The target is a DUF3263 domain-containing protein from Microbacterium.

Target sequence: MSPAELLAFEAANPGWSSNKEMRIRRELQVTPPRYLQLLLRAADSTEGMLADPITARLVRSPGRRARVAAQR

Starting antibody Fv, numbered sequentially along each chain: VH: EVQLVQSGAEVKKPGESLKISCKGSGYTFEDYLMHWVRQAPGQRLEWMGSILAEFGLTAYNQKFKDRFVFSLDTSVSTAYLQISSLKAEDTAVYYCARTQTTWFAYWGQGTTVTVSS VL: DIQMTQSPSSVSASVGDRVTITCSASQGFRYKFNWYQQKPGKAPKLLIYHASTLQSGVPSRFSGSGSGTDFTLTISSLQPEDFATYYCQYLYGVQWTFGGGTKLEIK

In silico complex, binder last:
């Protein structure tokens, strides 16, 4: 999963729900906890910022990080 | 009401330089990627590269890593494309475009550059 | 980097016809795939993003579909204002690549 792919999926599927978890497993073929880990790394990466700086900024926000961590 | 307004047409001779401007309005200029796209007469669109004011980041298409320089002046919400050592093959329309996330939602009107002897 | 094949390179059609344009990429992810319309002397205009989502203000006769590496743009009933050149676009890494274009002409 590249940073651009992770951020594009997040932008198209905002928030958190059991439906999003199902789509993460089926479309991205990773577990939701692994997705969150990869997403946080993508948002902090140069590649992620040059692909989708808006979504990267949202993912890096303190409230978003706390919510993402709590979903494990 | 996002708008991108580019500088006017340029007629140049080979070996000269030019600097195209693209002024953004209606949004927080420094938060979004600005892209440059070239279209030679009768040809396809070519992505040239992008620039992000946040963190001072750039990405260039390898084809345009020489003679083409992107820059910004955030105090006047303006992106610039500088082309040095102009060649006849640089004759094209140059567009600026802003992403929403991963698509080009807003485009400048284009700047026609003609390089001839 | 990514290779994109857009076909056909041109098509002649009549008002009311159904037109399909295809784009194949060496790698694909529908959330990074977009379609643009360009009329002569004008900047391109976004039609579809995320392979199938219509941009606000785009008529419903335009639709996009596809998954994996193959994507299509369909105009269900061609109108006079739809004669233009159409481009697909894909983001790979930090590189945006446009397809070669499809010129849609009046028959």
């Amino acid at each position: 999963m590249s940073p651009a792919e992770l951020l594009a999926f997040e932008a198209a599927n905002p928030g958190w729900s059991s439906n999003k978890e199902m789509r993460i497993r089926r479309e991205l073929q990773v577990t939701p906890p692994r997705y969150l880990q990869l997403l946080l790394r993508a948002a902090d990466s140069t590649e992620g910022m040059l692909a989708d700086p808006i979504t990267a900024r949202l993912v890096r926000s303190p409230g978003r990080r706390a919510r993402v961590a709590a979903q494990r | 009401e996002v708008q991108l307004v580019q500088s006017g047409a340029e007629v140049k001779k080979p070996g000269e330089s030019l600097k195209i401007s693209c002024k953004g309005s209606g949004y927080t200029f420094e938060d979004y990627l600005m892209h440059w796209v070239r279209q030679a007469p009768g040809q396809r669109l070519e992505w040239m590269g992008s620039i992000l004011a946040e963190f001072g980041l750039t990405a260039y298409n390898q084809k345009f890593k020489d003679r083409f320089v992107f820059s910004l002046d955030t105090s006047v919400s303006t992106a610039y494309l500088q082309i040095s050592s102009l060649k006849a093959e640089d004759t094209a329309v140059y567009y600026c475009a802003r992403t929403q996330t991963t698509w080009f939602a807003y485009w400048g009107q284009g700047t026609t550059v003609t390089v001839s002897s | 980097d990514i290779q994109m094949t857009q076909s056909p390179s041109s098509v002649s059609a009549s008002v009311g016809d159904r037109v399909t344009i295809t784009c194949s990429a060496s790698q694909g992810f529908r959330y990074k795939f977009n379609w643009y319309q360009q009329k002569p002397g004008k900047a391109p205009k976004l039609l579809i993003y995320h392979a199938s989502t219509l941009q606000s203000g785009v008529p419903s006769r335009f639709s996009g579909s596809g998954s994996g590496t193959d994507f299509t743009l369909t105009i269900s009933s061609l109108q006079p204002e739809d004669f233009a050149t159409y481009y697909c676009q894909y983001l790979y890494g930090v590189q945006w690549t446009f397809g070669g274009g499809t010129k849609l002409e009046i028959k």

All structures and binding outcomes here are computed, and none comes from an assay.

## Step 1: Two loop positions

The starting design is the first template. It receives lysine in place of heavy-chain Asp31, which packs on target Arg57 and forms a backbone hydrogen bond with it, and serine in place of light-chain Gly93, which grazes target Ala4, Glu47 and Ala51. The complex is predicted to form more readily, and this variant becomes the template.

Ser93 hydrogen-bonds to Glu47, while Lys31 packs on Arg57 despite their like charges. The new bond may explain the gain, but neither edit is tested alone.

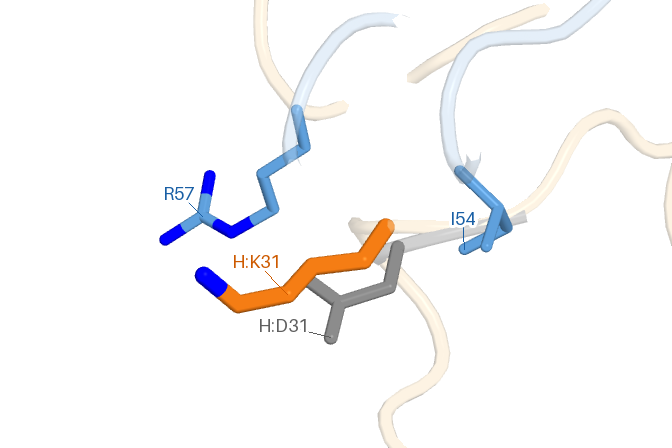
Lysine (orange) in place of heavy-chain Asp31 (gray), with target Ile54 and Arg57 (blue). These views use one predicted model apiece and draw its polar contacts as dashes; the text counts only contacts that most of the models share.

## Step 2: A larger side chain

Tryptophan goes in place of heavy-chain Leu33, which packs on target Leu50 and Pro53. According to the structural model, binding decreases, so the template stands.

Trp33 contacts Met49 and Leu50 and hydrogen-bonds to the Met49 backbone, but the pose shifts and heavy-chain Tyr32 leaves target Ile54. The indole is probably too bulky here.

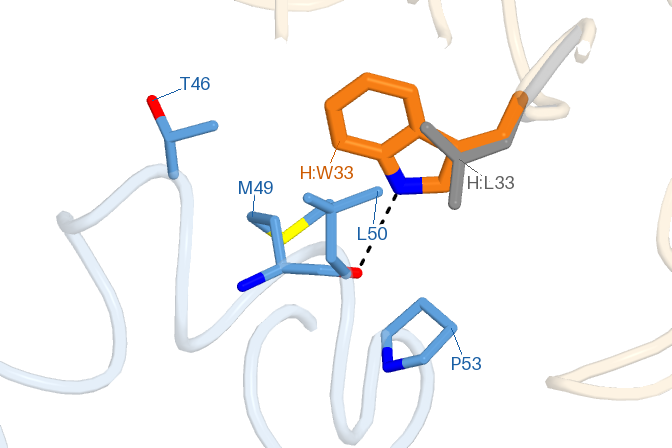
Tryptophan in place of heavy-chain Leu33, with target Thr46, Met49, Leu50 and Pro53, the old binder overlaid on the new pose.

## Step 3: Two aromatic rings

Isoleucine goes in place of heavy-chain Tyr32, which rests on target Ile54, and glutamine in place of heavy-chain Phe55, which rests on target Met49. Affinity is estimated to be lower than that of the template, which is kept.

Ile32 finds no lasting contact and Gln55 only brushes Met49. Either loss of nonpolar packing could be responsible.

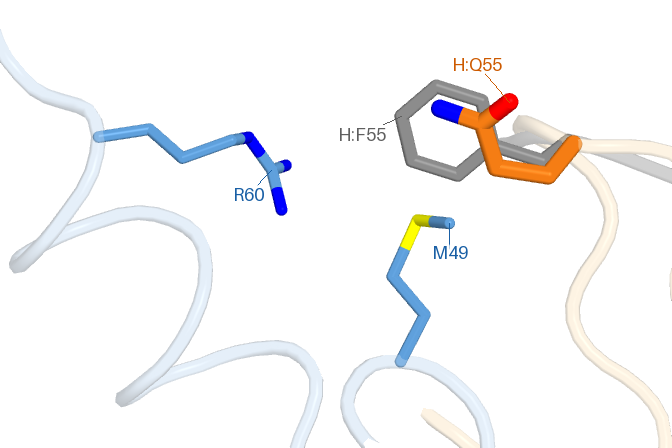
Glutamine in place of heavy-chain Phe55, with target Met49 and Arg60.

## Step 4: One methyl group

Serine goes in place of heavy-chain Thr101, which packs on target Asp52 from CDR-H3. The edit boosts predicted affinity and enters the template.

Ser101 hydrogen-bonds to Asp52, and heavy-chain Lys31 gains a backbone bond to target Arg57. Shedding the methyl group may free the hydroxyl to face the carboxylate.

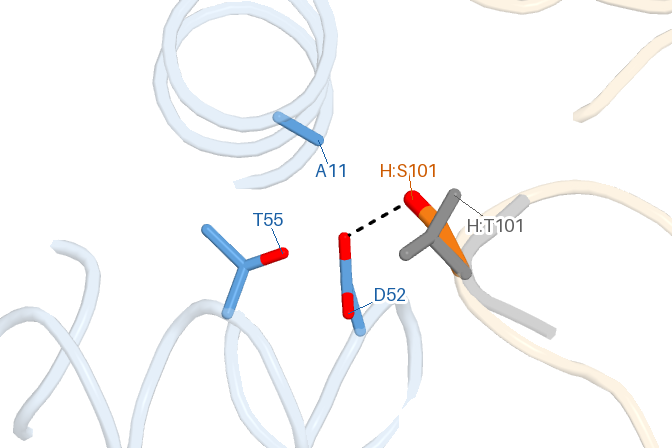
Serine in place of heavy-chain Thr101, with target Ala11, Asp52 and Thr55.

## Step 5: Rings in two loops

Histidine goes in place of heavy-chain Lys31, beside target Arg57, and phenylalanine in place of heavy-chain Ser101, the partner of target Asp52. Predicted binding stays put, as does the template.

His31 hydrogen-bonds to Arg57, and Phe101 spreads across Ala11, Asp52 and Ile54. Broader packing may offset the lost serine bond.

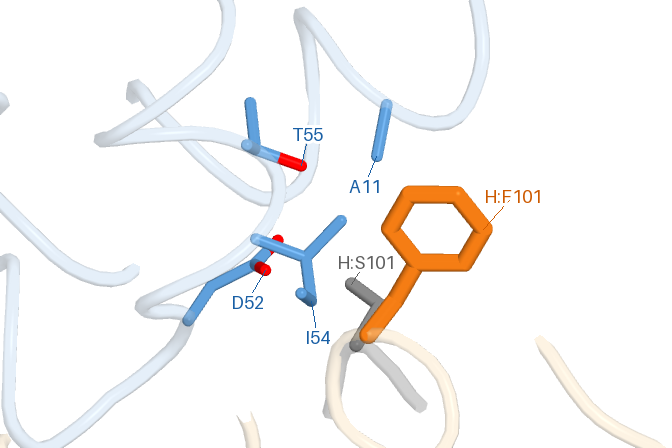
Phenylalanine in place of heavy-chain Ser101, with target Ala11, Asp52, Ile54 and Thr55.

## Step 6: CDR-L1

Leucine goes in place of light-chain Phe29, which contacts target Glu5 and Leu28, and aspartate in place of light-chain Tyr31, which covers target Ala8, Phe9 and Ala12 and hydrogen-bonds to Glu27. The modelled complex forms less readily, and both edits are dropped.

Leu29 has no stable contact, and Asp31 merely skims Glu5 and Ala8. The shorter side chains apparently leave this helical surface uncovered, and aspartate adds negative charge near a glutamate.

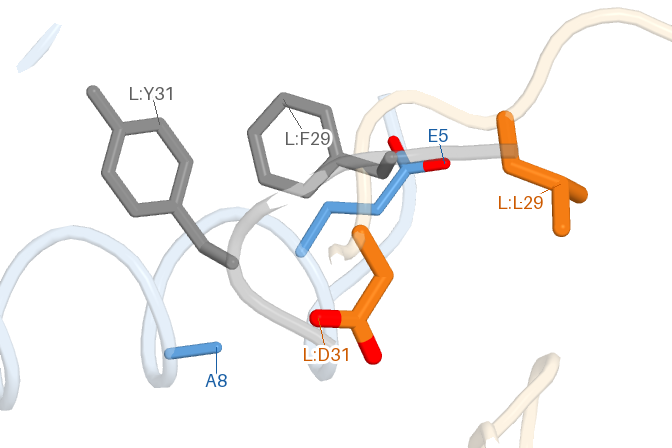
Aspartate in place of light-chain Tyr31 and leucine in place of Phe29, with target Glu5 and Ala8, the old binder overlaid on the new pose.

## Step 7: CDR-H1

Phenylalanine goes in place of heavy-chain Lys31, against target Arg57, and histidine in place of heavy-chain Tyr32, against target Ile54. In the model, binding is essentially unaffected, and the template remains.

Both rings keep their predecessors' packing partners. Position 31 seems to need no particular charge.

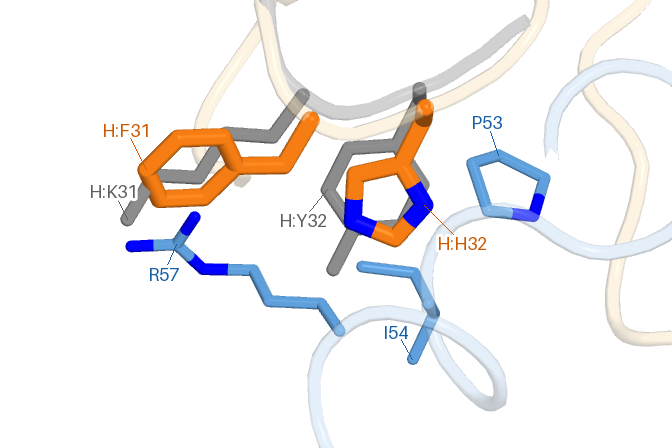
Phenylalanine and histidine in place of heavy-chain Lys31 and Tyr32, with target Pro53, Ile54 and Arg57.

## Step 8: Heavy-chain 32 and 58

Histidine again goes in place of heavy-chain Tyr32, on target Ile54, now with serine in place of heavy-chain Thr58, at the fringe of target Leu50. Estimated affinity is close to the template's, and neither edit is retained.

His32 holds Ile54 and Ser58 stays peripheral, though heavy-chain Ala59 loses Leu50. A flat ring at 32 appears to keep a contact that isoleucine misses.

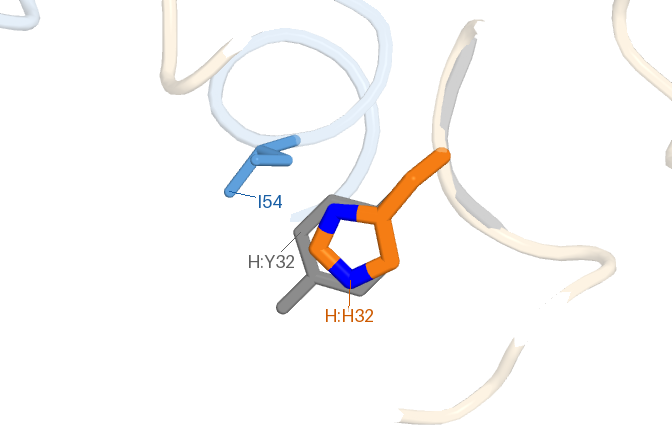
Histidine in place of heavy-chain Tyr32, with target Ile54.

## Step 9: A charge and a hydroxyl

Arginine goes in place of heavy-chain Leu33, on target Leu50 and Pro53, and tyrosine in place of heavy-chain Phe55, on target Met49. The pair severely compromises predicted affinity and is discarded.

Tyr55 keeps Met49. Arg33 hydrogen-bonds to the Leu50 backbone but leaves Pro53, and heavy-chain Leu52, Leu57 and Ala59 all lose packing. A long, charged side chain in this nonpolar cluster is the likelier cause.

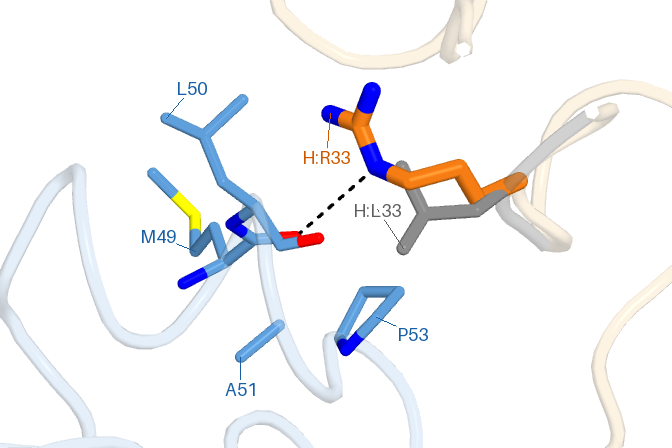
Arginine in place of heavy-chain Leu33, with target Met49, Leu50, Ala51 and Pro53.

## Step 10: CDR-H2 and CDR-H3

Proline goes in place of heavy-chain Leu57, which spans target Thr46, Met49 and Leu50, and tyrosine in place of heavy-chain Ser101, bonded to target Asp52. Computed binding goes down, leaving the template unchanged.

Tyr101 packs on Ala11 and Asp52, whereas Pro57 makes no persistent contact and heavy-chain Leu33 slips off Leu50. Since phenylalanine was tolerated at 101, suspicion falls on the proline.

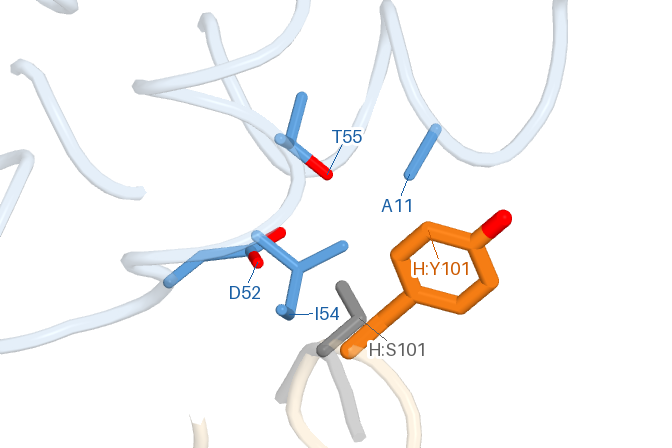
Tyrosine in place of heavy-chain Ser101, with target Ala11, Asp52, Ile54 and Thr55.

## Step 11: Exchanging hydroxyls

Tyrosine goes in place of heavy-chain Phe55, on target Met49, and valine in place of light-chain Ser93, bonded to target Glu47. The complex is expected to form about as readily, so the template is retained.

Tyr55 keeps Met49 and adds a hydrogen bond to Arg60, while Val93 trades its bond for packing on Glu47. The effects may cancel. Tolerance of Tyr55 here further implicates Arg33 in step 9.

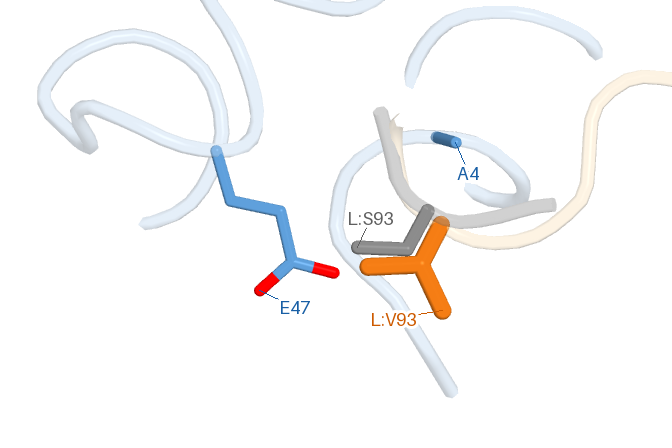
Valine in place of light-chain Ser93, with target Ala4 and Glu47.

## Step 12: Heavy-chain 99 and light-chain 32

Serine goes in place of heavy-chain Thr99, which has no regular target contact, and leucine in place of light-chain Lys32, which packs on target Ala4, Glu5 and Ala8. According to the model, binding increases, and both edits join the template.

Leu32 keeps the same partners, light-chain Leu91 gains Ala4, and heavy-chain Thr102 gains target Asp52. Leucine plausibly suits the two alanines better, although Ser99, still out of contact, could act through loop shape.

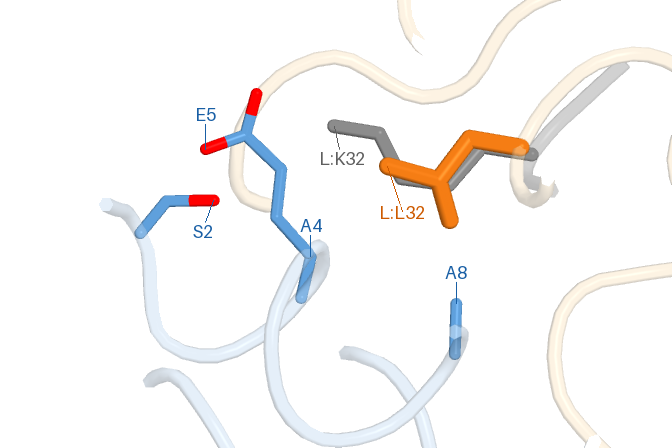
Leucine in place of light-chain Lys32, with target Ser2, Ala4, Glu5 and Ala8.

## Step 13: Two positive charges

Arginine goes in place of heavy-chain Leu52, on target Met49 and Pro53, and lysine in place of light-chain Phe29, on target Glu5, Phe9 and Leu28. Estimated affinity falls below the template's, and the edits are set aside.

Arg52 loses Met49 and approaches the similarly charged Arg57 and Arg60. Lys29 forms a salt bridge with Glu5 but gives up Phe9 and Leu28. The bridge seems unable to repay the repulsion and lost packing.

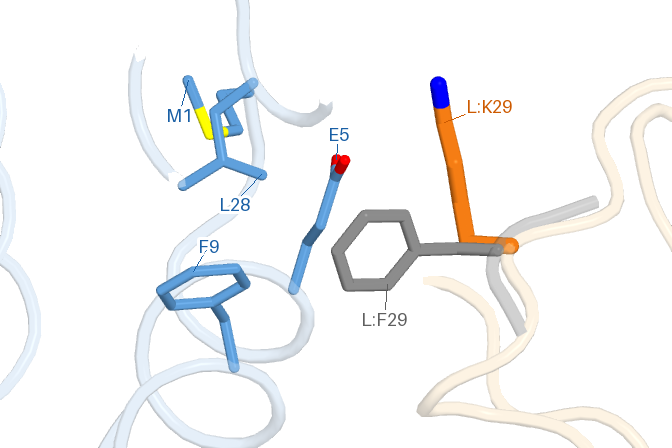
Lysine in place of light-chain Phe29, with target Met1, Glu5, Phe9 and Leu28.

## Step 14: Heavy-chain 101

Arginine goes in place of heavy-chain Ser101, the hydrogen-bond partner of target Asp52. The edit spares predicted affinity without improving it, and serine stays.

Arg101 packs on Ala11, Asp52 and Ile54 and hydrogen-bonds to Thr55. These contacts presumably replace the serine bond, which is therefore unlikely to be essential.

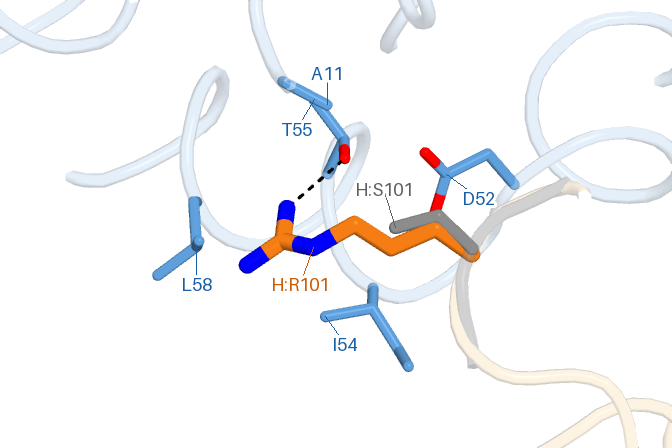
Arginine in place of heavy-chain Ser101, with target Ala11, Asp52, Ile54, Thr55 and Leu58.

## Step 15: Nonpolar exchanges

Isoleucine goes in place of heavy-chain Leu52, on target Met49 and Pro53, and leucine in place of heavy-chain Phe55, also on Met49. Modelled binding holds steady, and the template is unchanged.

Ile52 keeps only Pro53, while Leu55 covers Met49. Nonpolar character seems to matter more here than exact shape.

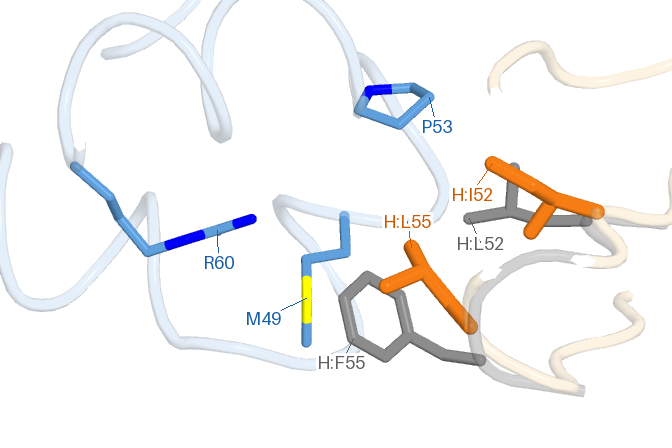
Isoleucine and leucine in place of heavy-chain Leu52 and Phe55, with target Met49, Pro53 and Arg60.

## The resulting design

The best design is the template from step 12, with heavy-chain Lys31, Ser99 and Ser101 and light-chain Leu32 and Ser93. It is predicted to bind far better than the starting antibody, with a confidently modelled interface.

Final sequence: VH: EVQLVQSGAEVKKPGESLKISCKGSGYTFEKYLMHWVRQAPGQRLEWMGSILAEFGLTAYNQKFKDRFVFSLDTSVSTAYLQISSLKAEDTAVYYCARSQSTWFAYWGQGTTVTVSS VL: DIQMTQSPSSVSASVGDRVTITCSASQGFRYLFNWYQQKPGKAPKLLIYHASTLQSGVPSRFSGSGSGTDFTLTISSLQPEDFATYYCQYLYSVQWTFGGGTKLEIK

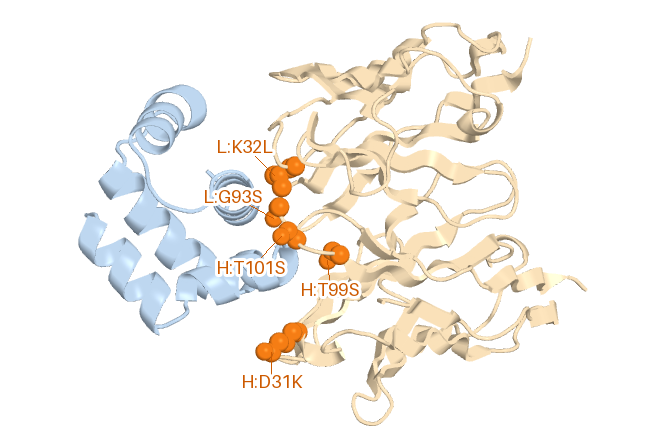
The final complex, with the target pale blue, the binder pale orange and side chains that differ from the start as orange spheres.

## What the target asks of a binder

Over target Met49, Leu50 and Pro53, the predictions favor nonpolar side chains: leucine at heavy-chain 33 and 57, leucine or isoleucine at 52, and phenylalanine, tyrosine or leucine at 55. They favor a ring at heavy-chain 32 against Ile54. On the target's N-terminal helix, they favor light-chain Phe29 and Tyr31, with Leu32 a likely help.

Serine suits heavy-chain 101 beside target Asp52, and probably light-chain 93 beside Glu47, though larger residues can substitute. Heavy-chain 31 is permissive.

The predictions disfavor bulk or charge at heavy-chain 33 and, on the evidence of paired edits, arginine at 52, proline at 57 and loss of the CDR-L1 rings. A new hydrogen bond or salt bridge does not appear to make up for disrupted nonpolar packing.